# Mutating a nanobody against a DUF1059 domain-containing protein

The target is a DUF1059 domain-containing protein: MKTMTCKELGGQCDQELSAESWDEMVKVMTKHVMEKHPDVAKEMEKMHKQDPQKWGKEMKPKWNAAPDL

Starting nanobody, numbered sequentially along the chain: ELQLVESGGGLVQAGGSLTVSCAASGRTFSDSNLAWSRQAPGKERELVAGIFDNGGTFYADTVKGRFTISRDNAKNTLYLQMNSLKPEDTAMYYCAAAGVDYRYGGNMRFYWGQGTQVTVSG

This is the structural model for those sequences.
Amino acid sequence: MKTMTCKELGGQCDQELSAESWDEMVKVMTKHVMEKHPDVAKEMEKMHKQDPQKWGKEMKPKWNAAPDL
Amino acid sequence: ELQLVESGGGLVQAGGSLTVSCAASGRTFSDSNLAWSRQAPGKERELVAGIFDNGGTFYADTVKGRFTISRDNAKNTLYLQMNSLKPEDTAMYYCAAAGVDYRYGGNMRFYWGQGTQVTVSG
Repeated sequence: MKTMTCKELGGQCDQELSAESWDEMVKVMTKHVMEKHPDVAKEMEKMHKQDPQKWGKEMKPKWNAAPDL
Repeated sequence: ELQLVESGGGLVQAGGSLTVSCAASGRTFSDSNLAWSRQAPGKERELVAGIFDNGGTFYADTVKGRFTISRDNAKNTLYLQMNSLKPEDTAMYYCAAAGVDYRYGGNMRFYWGQGTQVTVSG
């Protein structure tokens, strides 16, 4: 299990998010953003349409480097 | 891609009830989280209610006890039952979906419909 904050994943708050895999972390962050940061959701979808690889290429290495708890 | 189409909006008297619907088409979204938001003229869009893929729900304080969100996964349809409507509920109501695309190293995807107008008079 690894823990990252909303800010570390490109969001706007210090909420800690935990998951057992990267795919689960993406799901957890998605739920968090939809519930807590709808304006961030708009900006993330805009960024995705401009460059679909940007978010994943920047964030997955951070997950891979994060300490396993 | 996931497409969302809202329907069921209209004019209703204060104290009345209305149900708005959101039909999803395209890719399946059985694992999607769903929400309703609204935007009144001159105001910022606000989140009204959400229902997660596990069935958990949340509501804005301004609608608790009056609005009920539900989903029918067999029909790929999201509902918002609105009771005890007030003029302050007048807004364009937008369906939203959030899901994951595992391509490109993982991506959060967010989809919105075109909206359906709800007008509460009286």

All structures and binding effects here are computed predictions, untested by experiment.

Mutant 1. We change the nanobody's Phe58 to Arg, Ala98 to Met and Phe110 to Ile, and predicted affinity falls sharply. In CDR3, Phe110 rests against target Thr30, Val33, Ala41, Met44 and Glu45, whereas Ile reaches only Ala41 and Glu45. Arg58 adds a salt bridge to target Glu35 and Met98 reaches target Thr30, but these gains may not repay the loss of the ring. The starting sequence remains our template.

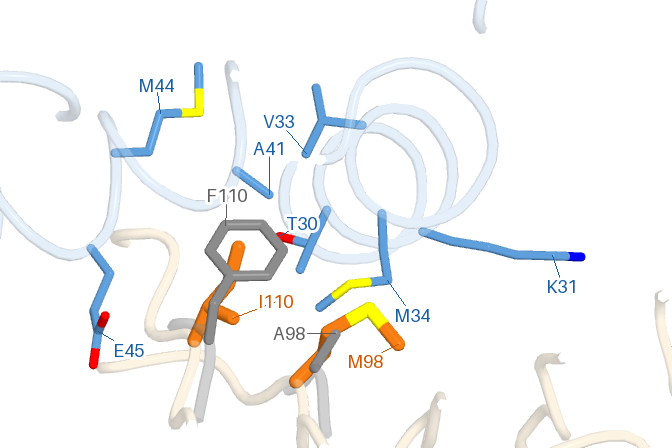
Phe110 to Ile and Ala98 to Met near target Thr30, Met34 and Ala41, with old side chains gray, new ones orange and target residues blue. The close-ups each come from a single predicted structure, whose polar contacts are dashed; only those that persist from model to model count as bonds in the text.

Mutant 2. I'd call Tyr104 to Asp with Arg109 to Ser a heavy loser for predicted binding. In the template, Tyr104 lies against target Pro52 and Gln53, while Arg109 pairs with target Glu45 and hydrogen-bonds to target His48. Shorter side chains could forfeit both attachments, but the mutant cannot be placed reliably enough to tell.

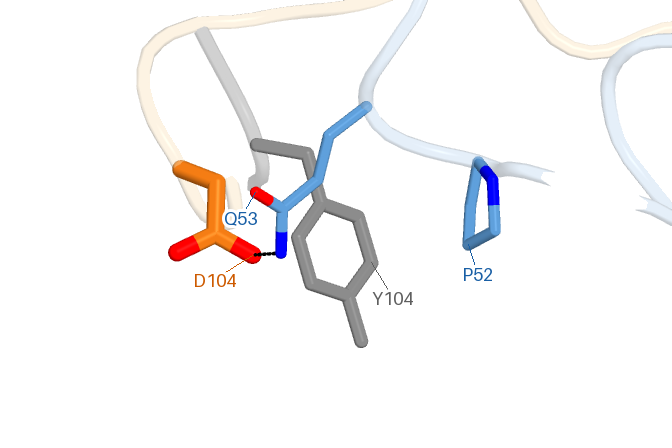
Tyr104 to Asp beside target Pro52 and Gln53.

Mutant 3. Looking at Arg109 to Lys alone, the predicted binding verdict is unfavorable. Lys still touches target His48 but loses the hydrogen bond to it and the salt bridge to target Glu45. Since the charge is unchanged, arginine's reach and branched hydrogen-bonding group probably matter.

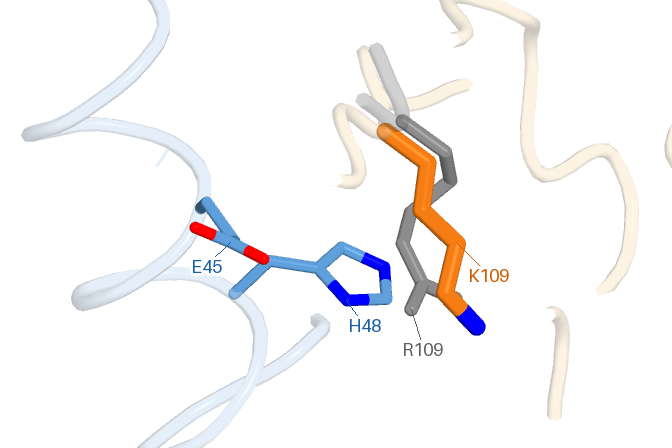
Arg109 to Lys beside target Glu45 and His48.

Mutant 4. In the models, Phe110 to Gln appears to compromise binding severely, and no dependable binding geometry emerges. This single mutation isolates the ring's contribution. A polar amide is likely a poor replacement against the nonpolar surface of target Val33, Ala41 and Met44.

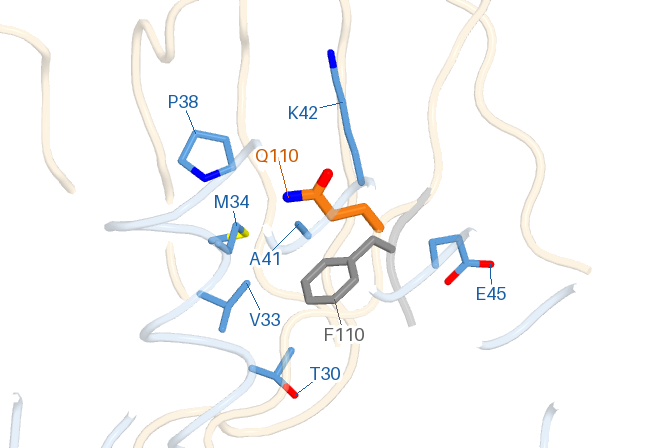
Phe110 to Gln, overlaid on the template's pose, near target Thr30, Val33, Ala41 and Glu45.

Mutant 5. Phe52 to Arg with Met108 to Val is expected to give a much worse binder. Its placement is uncertain, so we can reason only from the template, where Phe52 touches target Lys31, Met34 and Glu35, and Met108 sits among target Met29, Thr30, Met44 and Trp55. Arg may repel that lysine, and Val may fit the second patch poorly.

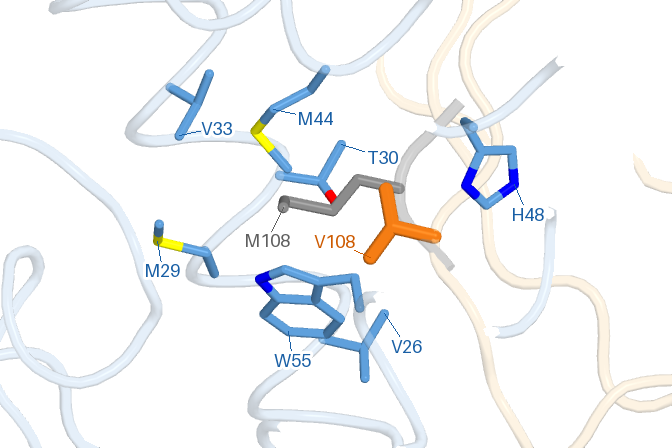
Met108 to Val among target Met29, Thr30, Met44 and Trp55.

Mutant 6. With Gly99 to Thr and Met108 to Pro, both in CDR3, predicted affinity increases. Pro108 keeps target Thr30, Met44 and Trp55 as neighbors and trades Met29 for Val26, while Thr99, like the glycine, only grazes target Thr30. Binder Ala35 and Phe58 gain contact with target Met34, although binder Asp53 loses its salt bridge to target Lys27. Either mutation could help by stiffening the loop, and both enter the template.

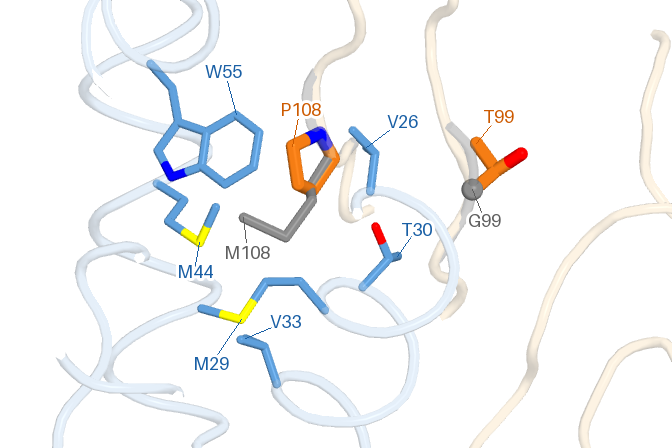
Met108 to Pro and Gly99 to Thr near target Val26, Thr30, Met44 and Trp55.

Mutant 7. I'd rate Phe52 to His with Pro108 to Ile a major setback for modeled binding. His52 hydrogen-bonds to target Glu35 but gives up packing against it and target Met34. Ile108 touches the same residues as the original methionine, without proline's backbone restraint. Either change could be responsible.

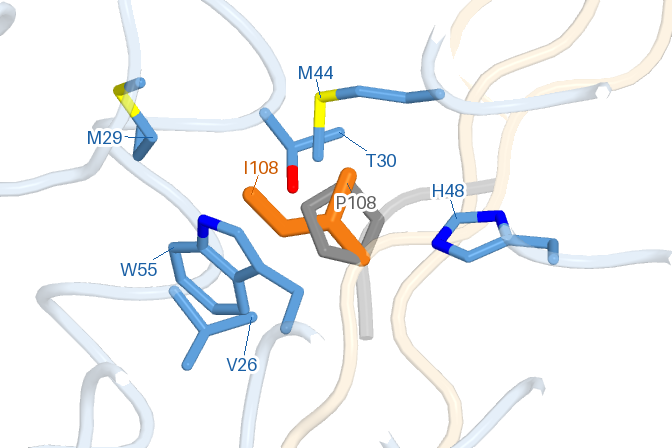
Pro108 to Ile among target Val26, Met29, Thr30, Met44 and Trp55.

Mutant 8. For Phe52 to Lys, Thr99 to Gly and Arg103 to Asp, the computed verdict is unfavorable. Lys52 abandons the ring's contacts and merely brushes target Glu35, perhaps repelled by target Lys31. The nanobody shifts, and its Asn33 and Phe58 leave target Met34. Binder positions 99 and 103 have little or no direct contact before or after.

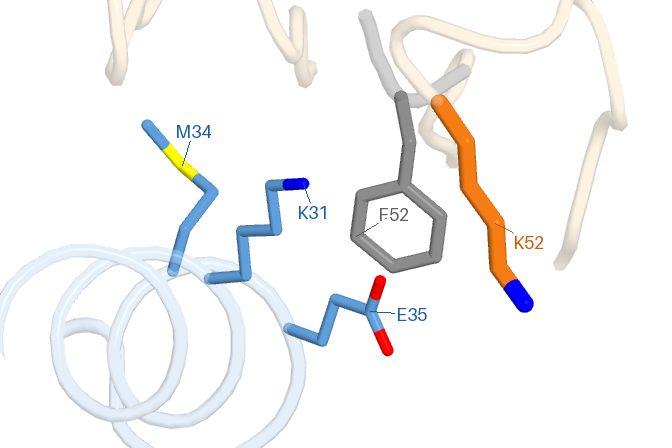
Phe52 to Lys near target Lys31, Met34 and Glu35.

Mutant 9. By the calculations, Asn33 to Leu in CDR1 appears to weaken binding greatly. Leu touches target Lys31 and Met34 just as Asn does, but its surroundings change: binder Phe52 loses target Met34 and Glu35, and binder Ala35 also loses Met34. Leucine may compete for room with the neighboring phenyl ring.

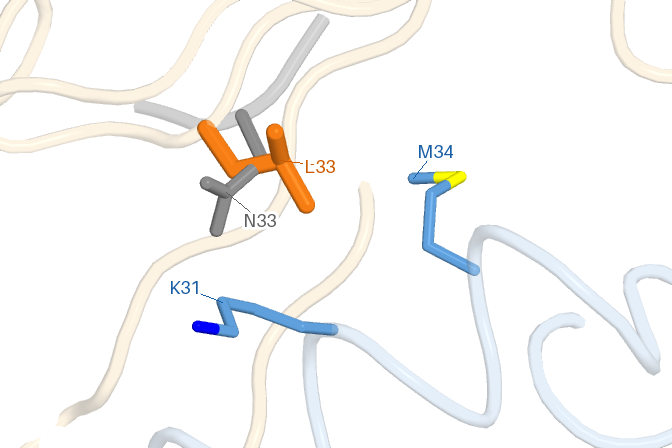
Asn33 to Leu beside target Lys31 and Met34.

Mutant 10. Phe58 to Asn with Gly106 to Trp yields what is predicted to be a far poorer binder. Phe58 covers target Met34 and Glu35, whereas Asn scarcely reaches the latter. Trp106 gains target Trp22, but binder Tyr102 loses target Asp23. Lost CDR2 packing and excess bulk in CDR3 are both plausible causes.

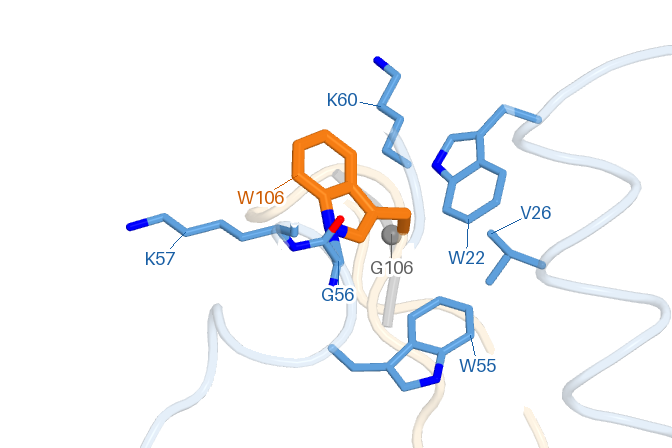
Gly106 to Trp near target Trp22, Val26, Trp55 and Gly56.

Mutant 11. The Gly106 to Pro mutant's predicted affinity rises. Where glycine makes only glancing contact, proline settles against target Trp22 and Val26. New hydrogen bonds join binder Asp101 to target His48 and binder Tyr102 to target Asp23, though the one from binder Gly105 to target Trp22 disappears. The compact ring probably adds nonpolar contact while steadying the loop. Pro106 joins the template.

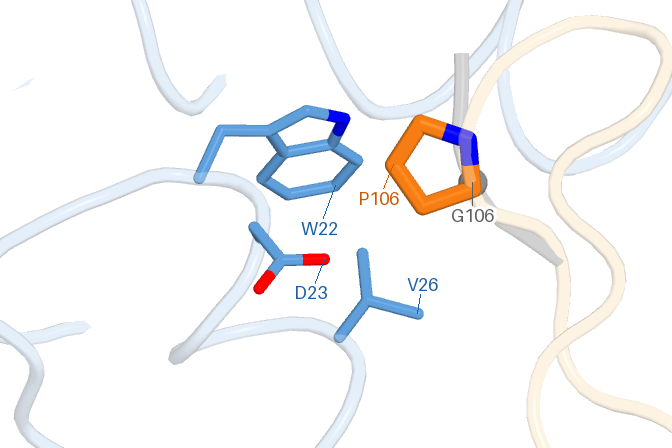
Gly106 to Pro beside target Trp22, Asp23 and Val26.

Mutant 12. I'd call Phe52 to Val a loser for predicted binding, by a wide margin. Val keeps target Lys31 but no longer reaches Met34. Binder Asn33 loses both of those residues, and binder Asp53 loses its salt bridge to the lysine. A small nonpolar side chain seems to remove the ring's support without offering anything in exchange.

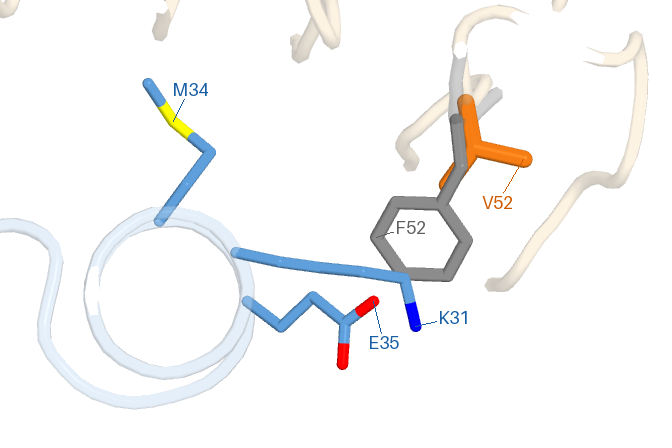
Phe52 to Val near target Lys31, Met34 and Glu35.

Mutant 13. Looking at Phe58 to Asp with Asn107 to Gln, the modeled verdict is unfavorable. Asp58 replaces aromatic packing with a negative charge near target Glu35, which likely repels it. Asn107 hydrogen-bonds to the target backbone at Pro52 and Gly56, while Gln, one carbon longer, only skims that region.

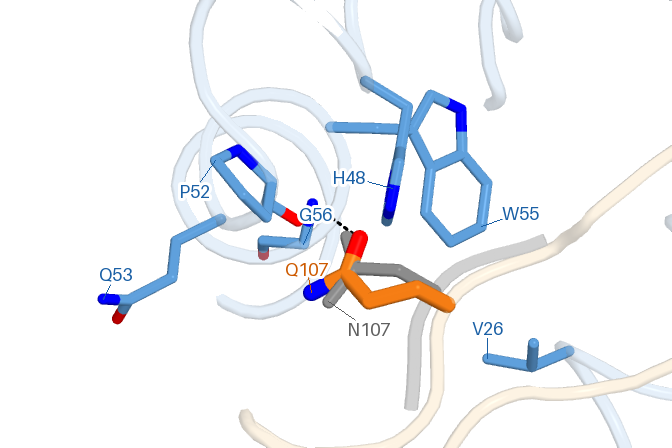
Asn107 to Gln near target His48, Pro52, Gln53 and Gly56.

Mutant 14. In the models, combining Thr28 to Gly, Asn33 to Leu and Phe52 to Glu appears to boost binding. Glu52 gives up target Met34 but forms a salt bridge with target Lys31, which binder Asp53 relinquishes. Leu33 touches both target residues, and position 28 has no lasting contact in either form. Leu33 is harmful in mutant 9, so it may suit a flexible Glu52 better than Phe52, although no mutant isolates that pairing. All three mutations pass into the template.

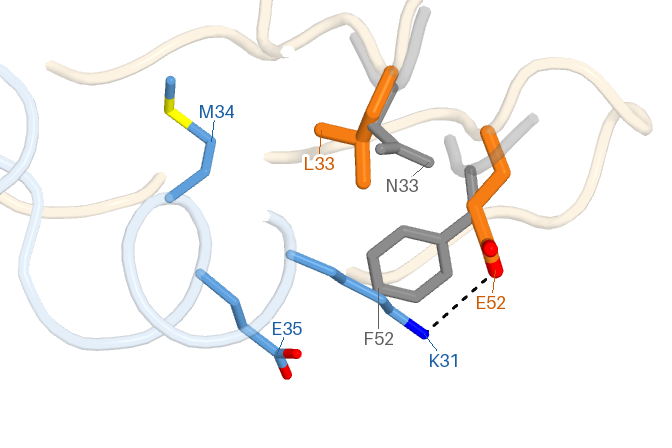
Phe52 to Glu and Asn33 to Leu near target Lys31, Met34 and Glu35.

Mutant 15. Pro106 to Gly with Arg109 to Gly is expected to make a much weaker binder. Packing against target Trp22 and Val26 fades to a light touch, and the hydrogen bond from position 109 to target His48 vanishes. Two extra glycines probably loosen CDR3 as well.

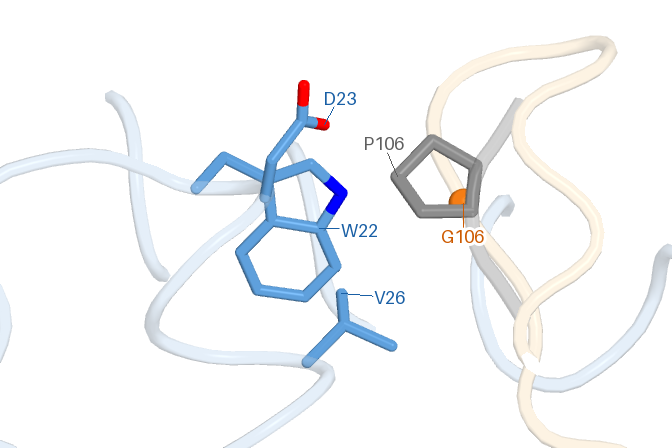
Pro106 to Gly beside target Trp22, Asp23 and Val26.

Mutant 16. With Arg103 to Gln, Pro106 to Leu and Arg109 to Ser, computed affinity drops steeply. Gln103 loses only faint contacts, and Ser109 preserves the hydrogen bond to target His48. Leu106 retains target Trp22 but swaps Val26 for Asp23, against which binder Tyr102 no longer packs. Losing proline's shape is a reasonable suspect, though removing two positive charges may also count.

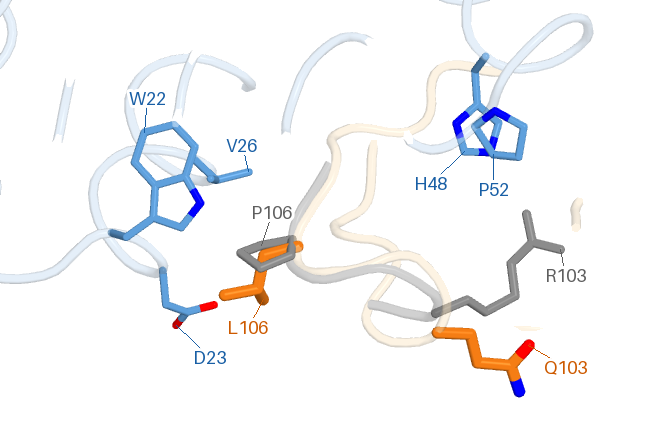
Pro106 to Leu and Arg103 to Gln near target Trp22, Asp23, Val26, His48 and Pro52.

Mutant 17. I'd judge Leu33 to Asp, Ala98 to Leu and Arg109 to Leu a large loss for predicted binding. The modeled complex is too uncertain to supply new contacts. In the template, Leu33 and Ala98 both meet target Met34, where added charge or bulk may fit badly, and a leucine side chain at 109 cannot hydrogen-bond to target His48.

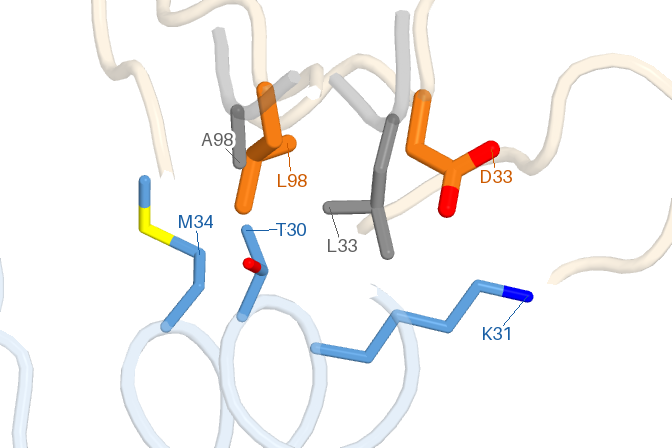
Ala98 to Leu and Leu33 to Asp near target Thr30, Lys31 and Met34.

Mutant 18. For Leu33 to Asn, Thr99 to Leu and Arg103 to Asp, the predicted verdict is unfavorable. Asn33 loses target Met34 and hardly reaches Lys31, consistent with leucine being useful once Phe52 is gone. Leu99 still only grazes target Thr30. Asp103 loses faint contacts with target His48 and Pro52, and binder Asp101 also lets go of that histidine, so the cause may be shared.

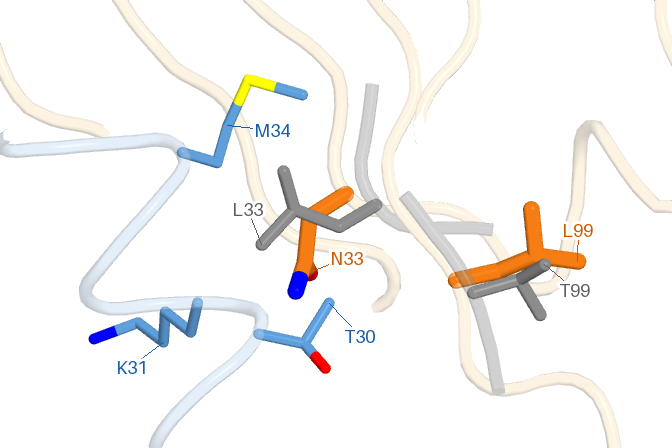
Leu33 to Asn and Thr99 to Leu near target Thr30, Lys31 and Met34.

Mutant 19. By the calculations, Tyr104 to His with Phe110 to Trp appears to impair binding badly. His104 keeps target Gln53 but loses Pro52, and binder Asp101 detaches from target His48. Trp110 retains all of phenylalanine's neighbors and adds hydrogen bonds to target Thr30 and Glu45, so its own contacts do not explain the decline.

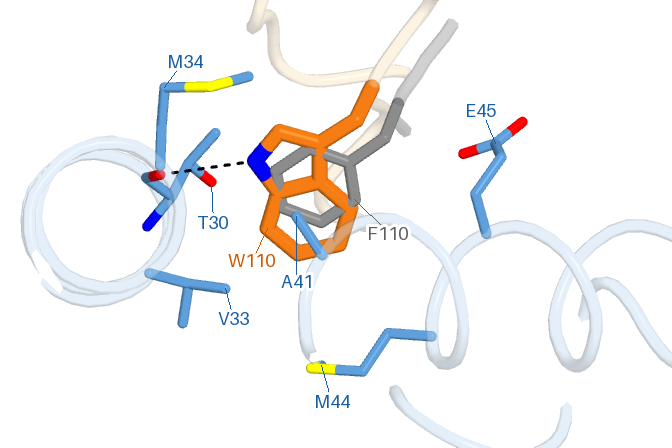
Phe110 to Trp among target Thr30, Val33, Met34, Ala41, Met44 and Glu45.

The best design is mutant 14, predicted to bind far better than the starting nanobody and modeled with a confident interface. It carries Thr28 to Gly, Asn33 to Leu, Phe52 to Glu, Gly99 to Thr, Gly106 to Pro and Met108 to Pro.

Final sequence: ELQLVESGGGLVQAGGSLTVSCAASGRGFSDSLLAWSRQAPGKERELVAGIEDNGGTFYADTVKGRFTISRDNAKNTLYLQMNSLKPEDTAMYYCAAATVDYRYGPNPRFYWGQGTQVTVSG

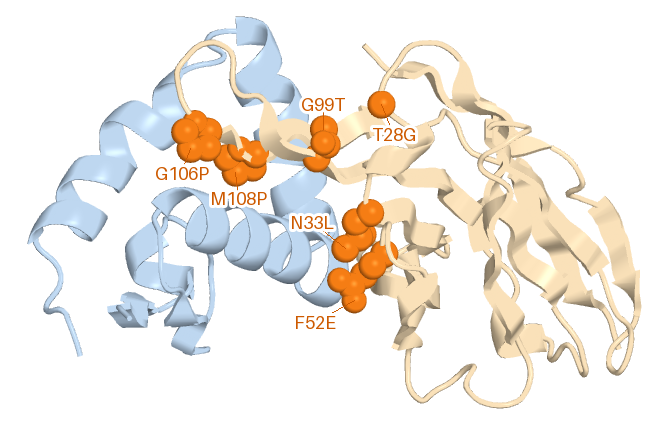
The final complex, with the target pale blue, the nanobody pale orange and side chains that differ from the start as orange spheres.

Against this target, the predictions favor a CDR3 that lays rings on the nonpolar parts of the helices. Keep Phe110 against target Thr30, Val33, Met34, Ala41 and Met44. Pro106, against target Trp22 and Val26, is the only improvement traced to a single mutation, while Pro108, beside target Met44 and Trp55, is favored together with Thr99. Around these, the models prefer Arg109 at target His48, even over Lys. Evidence from combined mutations also supports keeping Tyr104 at target Pro52 and Gln53, and Asn107 at the target backbone near Gly56.

Around target Lys31, Met34 and Glu35, the predictions favor choosing binder positions 33 and 52 together. The best design pairs a nonpolar Leu33 with an acidic Glu52, alongside Gly28, and retains an aromatic Phe58 and a small Ala98. Mutants with Arg, Lys, His or Val at 52, an acid at 58, or Leu33 beside Phe52 all fare worse, as do those that replace Pro106, Arg109 or Phe110. Many of these carry other mutations too, so the firmest predicted warnings are against Val52, Lys109, Gln110 and introducing Leu33 alone.